Q: The target is a DUF4178 domain-containing protein from Flavobacteriaceae.

Target sequence: MFGKKEIFKLDKLKEGFTFKLKKAIWRISEIAEYDWNGDGRSIEYILKSEKSEEAFLEVEVLKGDYEIYFSKAISLDDYILRDAINTEEVIVFNDQFFLEEHYKGAYKNLTNRGSWENLKSYMFYNKSDDVLTIEDWGDGKYEVFYGEEIKTKSIKKITPN

Starting minibinder: MTLKEALEEALPGVNKKFRVRRVLAREVDADRIQVTVKLDDPEDDSDTRLNLVVIYNLKDGSAVIRTKADLDEVADLIEKVIEVIREVA

Co-folded model of the target and the binder:
């Protein structure tokens, strides 16, 4: 061992740090925070791969554990999203998703010193426990993510900048 | 003493294969309660996490179960969830 061995808390990583996940190396380009009004707080890392792919890692500290989601943004027509929120189910990628969790809170991009912006989040799961997350920012603005929950051990070789 | 709190107290240790990681509870409508139990298998070398969803109808006593787990493997958890719903709701 020729370098320092450091133990990193997953919710305390910084811009420029890299790690290995899903057979790719990801660099943290931006850091943001969700505040769910007493239902929790999580840190979001906006990630770039060597191939300039964008992904998102959301980390919440729970008692004695982490809850971690890895996802990528996708595009769906707004009427599909509104219908999914209203009926609590949606078909995406030829698979059925059902609403299991929803939250109301706020989001702030810490890297760019953004303001707190309100949103609602709706998390739908399919039979494989893939996660479709619809974020409703108000005024007909939506963002949609497709991903999965992962274990802490899946994140390897955390390296400071 | 919320339903979520009652389930968090009752569910750990019920199932010998799966560890309970988190419990969520919500009202679907006036008649139906949805409970989601987030599980993992601590002895599974794969990075597998899974959900057990129980939608219980308070009016007629029926339940809808959604999970990728083998129903035989989680039957005890399903029964305990319903038991707690009936006691609290």
């Amino acid at each position: 061992m020729f370098g320092k061995k450091e133990i990193f808390k997953l919710d305390k990583l910084k811009e420029g740090f890299t790690f290995k996940l899903k057979k790719a190396i990801w660099r943290i380009s931006e850091i943001a925070e969700y505040d769910w009004n007493g239902d929790g707080r999580s840190i979001e890392y906006i990630l770039k791969s060597e191939k300039s792919e964008e992904a998102f890692l959301e980390v919440e500290v729970l008692k004695g554990d982490y809850e971690i989601y890895f996802s990528k943004a996708i595009s769906l027509d707004d009427y599909i999203l509104r219908d999914a929120i209203n009926t609590e189910e949606v078909i995406v990628f030829n698979d059925q998703f059902f609403l299991e969790e929803h939250y109301k809170g706020a989001y702030k991009n810490l890297t760019n010193r953004g303001s707190w912006e309100n949103l609602k989040s709706y998390m739908f799961y399919n039979k494989s426990d893939d996660v479709l997350t619809i974020e409703d920012w108000g005024d007909g603005k939506y963002e949609v993510f497709y991903g999965e929950e992962i274990k802490t051990k899946s994140i390897k070789k955390i390296t400071p900048n | 003493m919320t339903l979520k709190e009652a389930l968090e107290e009752a569910l750990p240790g019920v199932n010998k294969k799966f560890r309970v990681r988190r419990v969520l509870a919500r009202e679907v409508d006036a008649d139906r309660i949805q409970v989601t139990v987030k599980l993992d298998d601590p002895e599974d070398d794969s990075d597998t996490r899974l959900n057990l969803v129980v939608i219980y109808n308070l009016k007629d006593g029926s339940a809808v179960i959604r999970t990728k787990a083998d129903l035989d493997e989680v039957a005890d958890l399903i029964e305990k969830v319903i038991e707690v719903i009936r006691e609290v709701a």

A: All structures and binding outcomes here are computed predictions, not measurements.

Q: The first candidate is Lys38Tyr + Arg66Glu. Binder Lys38 forms salt bridges with target Glu67 and Glu101 and a hydrogen bond with Tyr69, while binder Arg66 lies against target Phe98. What happens?

A: The pair is expected to hurt badly, so the starting sequence remains the working design. The binder cannot be placed reliably, leaving the new contacts unknown. Losing positive charge and adding negative charge probably suits this acidic surface poorly, but neither substitution can be blamed alone.

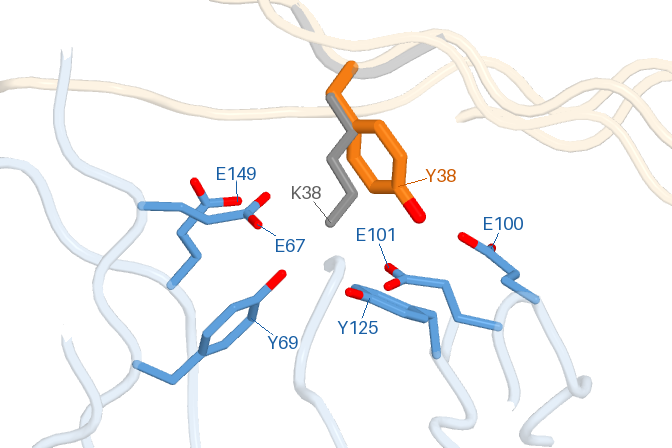
Lys38Tyr laid onto the earlier pose near target Glu67, Tyr69 and Glu101, with the old side chain gray, the new one orange and target residues blue. Here and below, any dashes link polar atoms that lie close in one sampled model; the description keeps to bonds found in a majority of the models.

Q: What about Leu50Thr + Asn51Glu? Binder Leu50 has no consistent target contact, and Asn51 hydrogen-bonds to target Glu100.

A: Little change is expected, and neither is kept. Thr50 only grazes target Asp129. Glu51 rests on target Tyr125 but brings its negative charge near Glu100 and Asp129. That packing, with new contacts from a binder loop to target Lys151 and Lys153, may offset the repulsion.

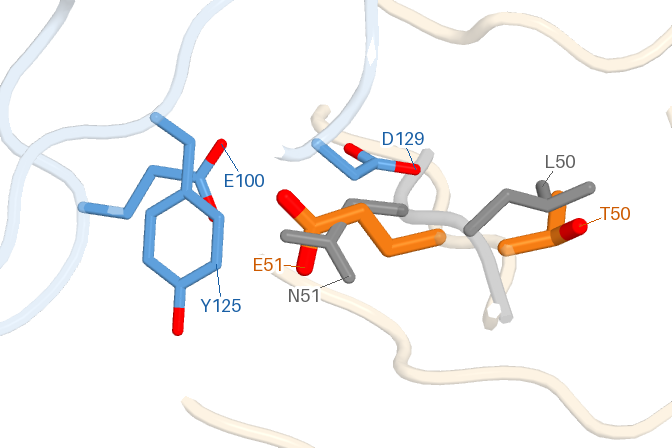
Leu50Thr + Asn51Glu with target Glu100, Tyr125 and Asp129.

Q: And Asn51Arg, replacing that same hydrogen-bonding partner of target Glu100?

A: This is expected to help, and it becomes the working design. Arg51 forms salt bridges with target Glu100 and Asp129 and packs against Tyr125, though binder Val53 eases away from Glu100. Arginine likely fits because it reaches the tyrosine, as glutamate does, while also complementing the surrounding acids.

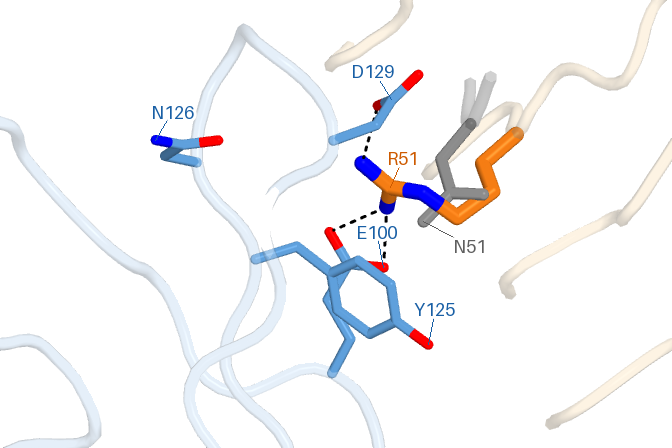
Asn51Arg with target Glu100, Tyr125 and Asp129.

Q: How does Arg51Val fare, given the arginine's contacts with target Glu100, Tyr125 and Asp129?

A: It is expected to hurt, so Arg51 stays. Valine hardly reaches target Glu100, and the binder shifts, trading contacts elsewhere. A short, uncharged side chain apparently cannot serve this acidic patch.

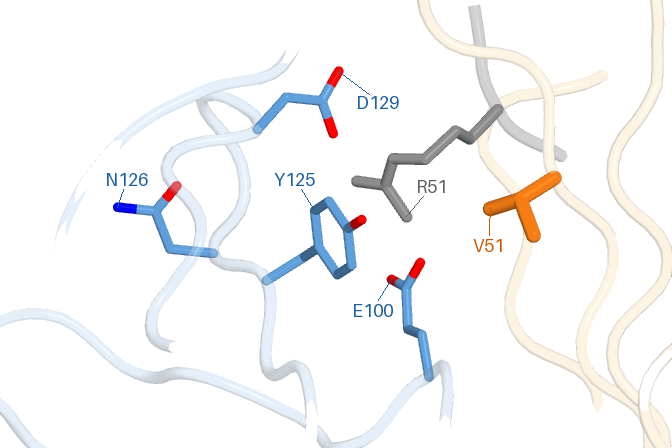
Arg51Val with target Glu100, Tyr125 and Asp129.

Q: Next is Val28Arg + Val53Ala. These binder valines only brush target Glu88 and Glu100, respectively.

A: Together they are expected to hurt, and both are dropped. Arg28 gains a salt bridge with target Glu88, Ala53 remains marginal, and binder Gln34 loses its hydrogen bond to the backbone of target Glu100. The contacts do not single out a cause, but an added salt bridge is evidently no guarantee.

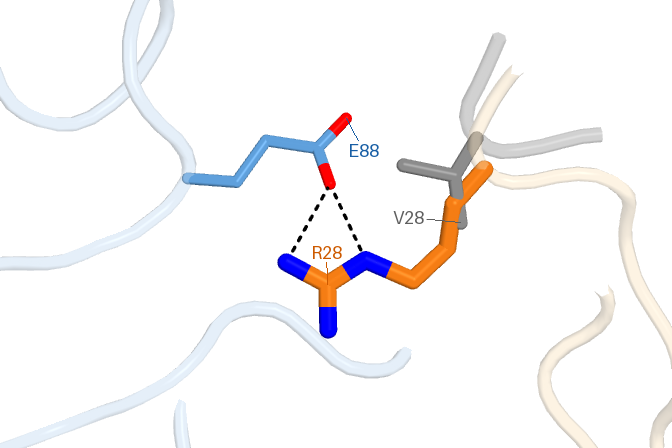
Val28Arg with target Glu88.

Q: What does Arg66Phe do, on the binder's fourth strand, where the arginine lies against target Phe98?

A: The substitution is expected to hurt and is set aside. Although aromatic rings can stack, Phe66 finds no lasting target contact. The longer, more flexible arginine may simply reach target Phe98 more easily.

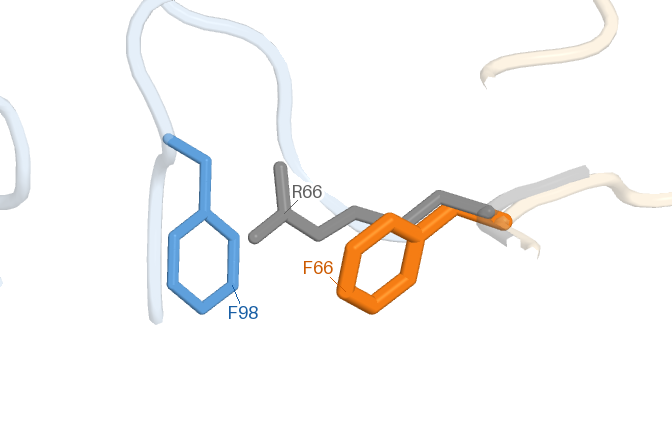
Arg66Phe with target Phe98.

Q: Consider Gln34Met, on the second strand. In the working design, binder Gln34 hydrogen-bonds to the backbone of target Glu100.

A: Methionine is expected to help, and it joins Arg51 in the working design. It packs against target Glu100, while neighboring binder Arg26 gains a hydrogen bond to that residue's backbone and settles against target His102. A flexible, nonpolar side chain plausibly covers the glutamate's carbon stem while leaving its backbone free for another partner.

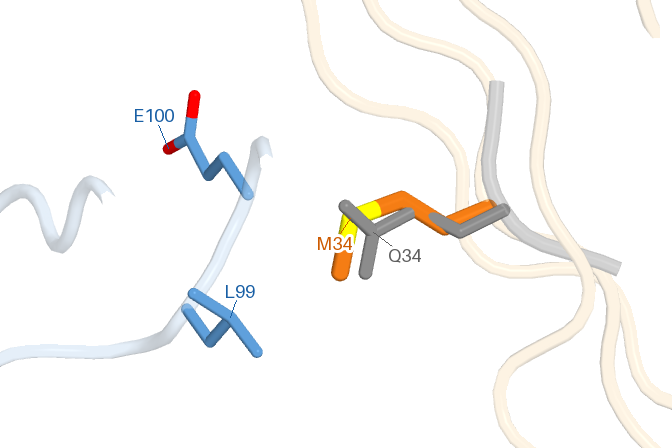
Gln34Met with target Leu99 and Glu100.

Q: What if the binder's contact with target Phe98 is changed through Arg66Asn?

A: That is expected to hurt, so the arginine is retained. Asn66 loses the contact with target Phe98 and only skims Glu100. Like phenylalanine, it lacks arginine's reach and positive charge, and either could matter.

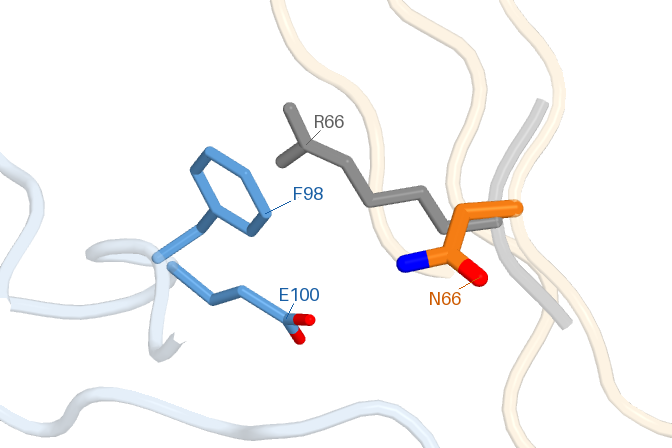
Arg66Asn with target Phe98 and Glu100.

Q: And Asp45Tyr? This binder loop residue hydrogen-bonds through its backbone to target Lys153.

A: No real difference is expected, and Asp45 remains. Tyr45 makes the same backbone hydrogen bond, which probably explains why the side chain matters little.

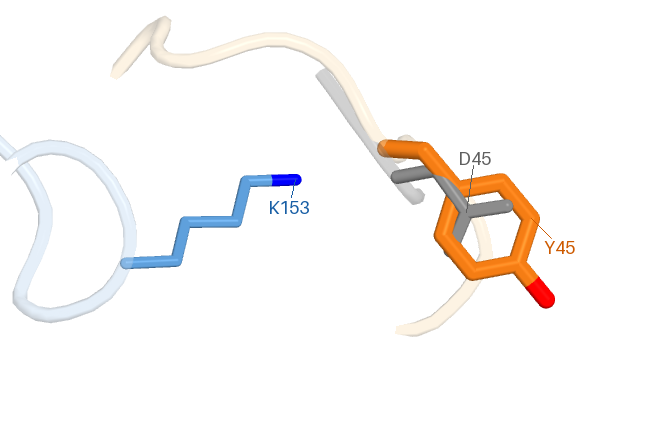
Asp45Tyr with target Lys153.

Q: Binder Leu24, on the first strand, packs against target Glu101. What comes of Leu24Ala?

A: It is expected to hurt a great deal and is discarded. Alanine makes only glancing contact with target Glu101 and Tyr103. Nearby, binder Arg22 and Lys38 lose their packing against target Leu62 and Glu67, respectively. Leucine seems to fill a space that also supports its neighbors.

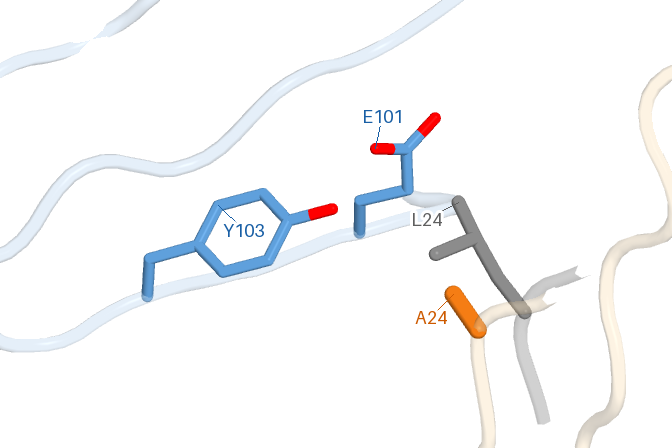
Leu24Ala with target Glu101 and Tyr103.

Q: How about Leu24Phe, putting a larger side chain at that contact with target Glu101?

A: This too is expected to hurt severely, so Leu24 stays. The ring touches target Glu100, Glu101 and His102, and the contacts alone do not explain the loss. Taken with the alanine result, it suggests that leucine's particular size and shape matter.

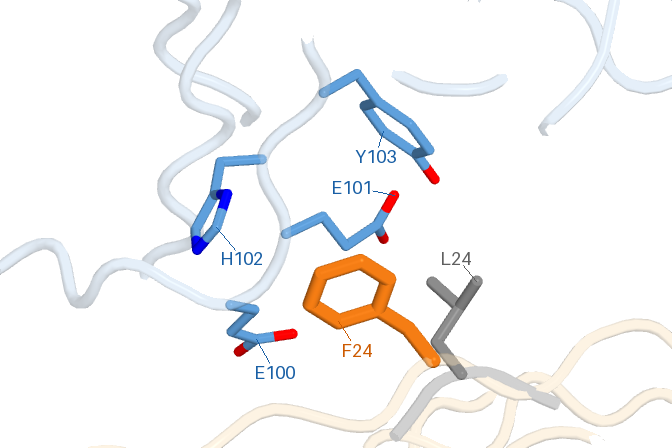
Leu24Phe with target Glu100, Glu101 and His102.

Q: Now take Arg26Tyr + Arg49Tyr. Binder Arg26 forms a salt bridge with target Glu88, hydrogen-bonds to the backbone of Leu99 and Glu100, and packs on Leu99 and His102. Binder Arg49 pairs with target Asp65 and Glu149, hydrogen-bonds to the Tyr66 backbone, and lies against Glu149 and Lys151.

A: The expected effect is about neutral, and the pair is not adopted. Tyr26 rests on target His102 and Tyr49 on Glu149, without the arginines' polar contacts. Gains elsewhere may compensate, including a salt bridge from binder Lys4 to target Asp39 and packing of binder Leu24 on target Tyr103.

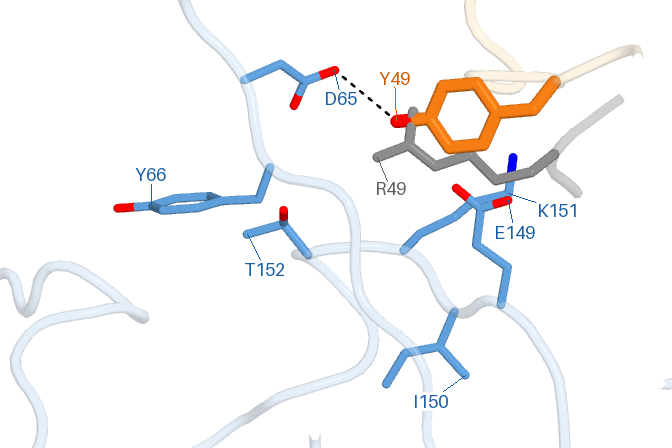
Arg49Tyr with target Asp65, Tyr66, Glu149 and Lys151.

Q: What about Leu24Lys + Lys68Ala? Binder Leu24 sits against target Glu101, and Lys68, in a binder loop, packs and forms a salt bridge with target Asp129.

A: The combination is expected to hurt, leaving the working design unchanged. Lys24 keeps the packing on target Glu101, adds a salt bridge to it and hydrogen-bonds to Tyr103. Ala68 loses target Asp129 and scarcely reaches Lys127. Either that loss or the missing leucine shape could be responsible.

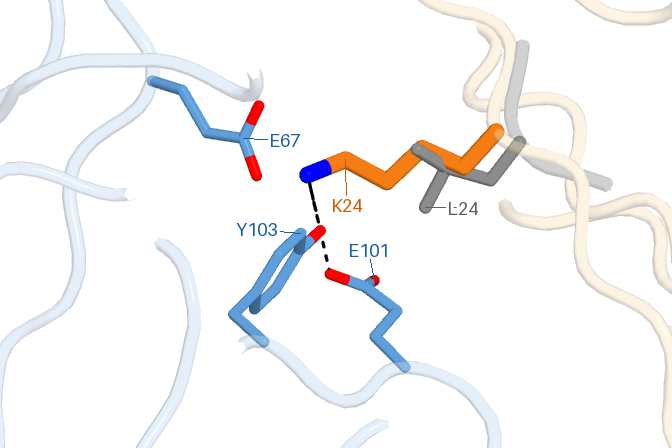
Leu24Lys with target Glu67, Glu101 and Tyr103.

Q: And Arg26Tyr + Val84Ile? Binder Arg26 contacts target Glu88, Leu99, Glu100 and His102, while Val84, in the second helix, has no regular target contact.

A: These are expected to help, and both enter the working design. Tyr26 lies against target Leu99 and His102, a plausible seat for an aromatic ring, and Ile84 stays clear of the target. Binder Lys4 engages target Gly38 and Asp39, while binder Arg21 loses its salt bridge to target Glu149 and binder Asp45 and Ser46 release target Lys153. Isoleucine might improve the binder's internal packing, but neither substitution appears alone, so the credit cannot be divided.

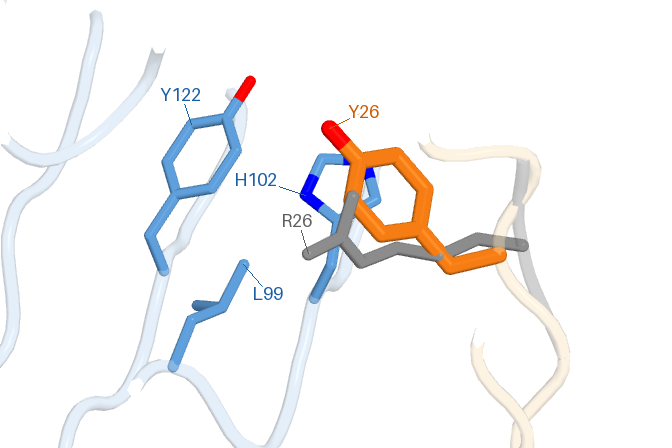
Arg26Tyr with target Leu99, His102 and Tyr122, the old binder laid onto the new pose.

Q: What happens with Thr36Arg + Val53Leu? Binder Thr36 hydrogen-bonds to the backbone of target Glu100, and Val53 packs against that same residue.

A: They are expected to hurt considerably and are not carried forward. Arg36 forms salt bridges with target Glu100 and Glu101 and packs on Glu101 and Tyr125, while Leu53 still touches Glu100. However, the binder shifts, the threonine's hydrogen bond is gone, and binder Lys4 loses target Gly38 and Asp39. Extra bulk at the center may push the binder out of position despite the attractive charges.

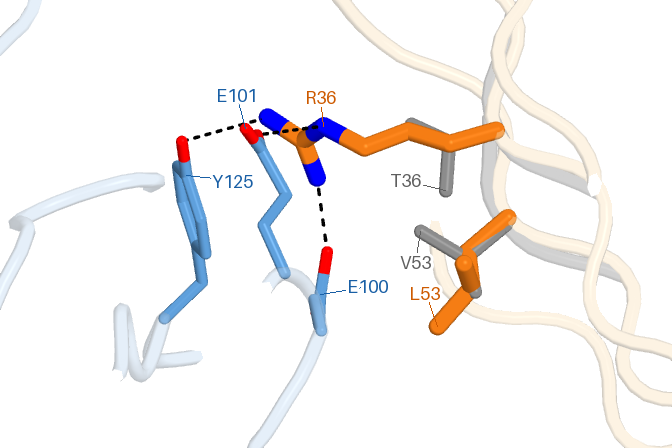
Thr36Arg + Val53Leu with target Glu100, Glu101 and Tyr125, the old binder laid onto the new pose.

Q: Which design is best overall?

A: The one carrying Arg26Tyr + Gln34Met + Asn51Arg + Val84Ile. It is predicted to bind far better than the start, with a confidently modelled interface.

Final sequence: MTLKEALEEALPGVNKKFRVRRVLAYEVDADRIMVTVKLDDPEDDSDTRLRLVVIYNLKDGSAVIRTKADLDEVADLIEKVIEIIREVA

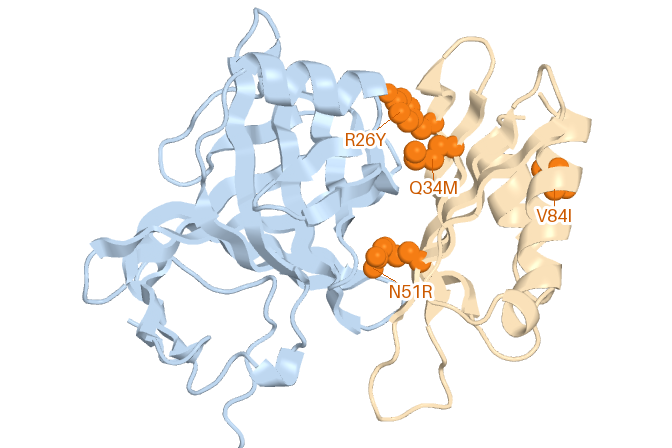
The final complex, with the target pale blue, the binder pale orange and side chains that differ from the start as orange spheres.

Q: What does this target want from a binder?

A: The predictions favor long, positively charged side chains facing its acidic strands. The clearest case is binder Arg51, which meets target Glu100, Asp129 and Tyr125. Binder Lys38 pairs with target Glu67 and Glu101, and binder Lys68 with target Asp129, though each is changed only alongside another substitution. Binder Arg22 adds salt bridges to target Glu60 and Glu67 but is never varied.

Among these charges, they favor well-fitted packing: leucine at binder position 24 against target Glu101 and Tyr103, methionine at 34 against Leu99 and Glu100, and arginine at 66 against Phe98. Tyrosine at binder position 26, over target Leu99 and His102, is favored in combination with Ile84. Binder position 45, which contacts through its backbone, appears tolerant.

They disfavor shrinking or enlarging binder Leu24, shortening Arg51 to valine, replacing Arg66, and enlarging Thr36 and Val53 together. Even on this acidic target, a new salt bridge seems to pay only when the surrounding fit is preserved.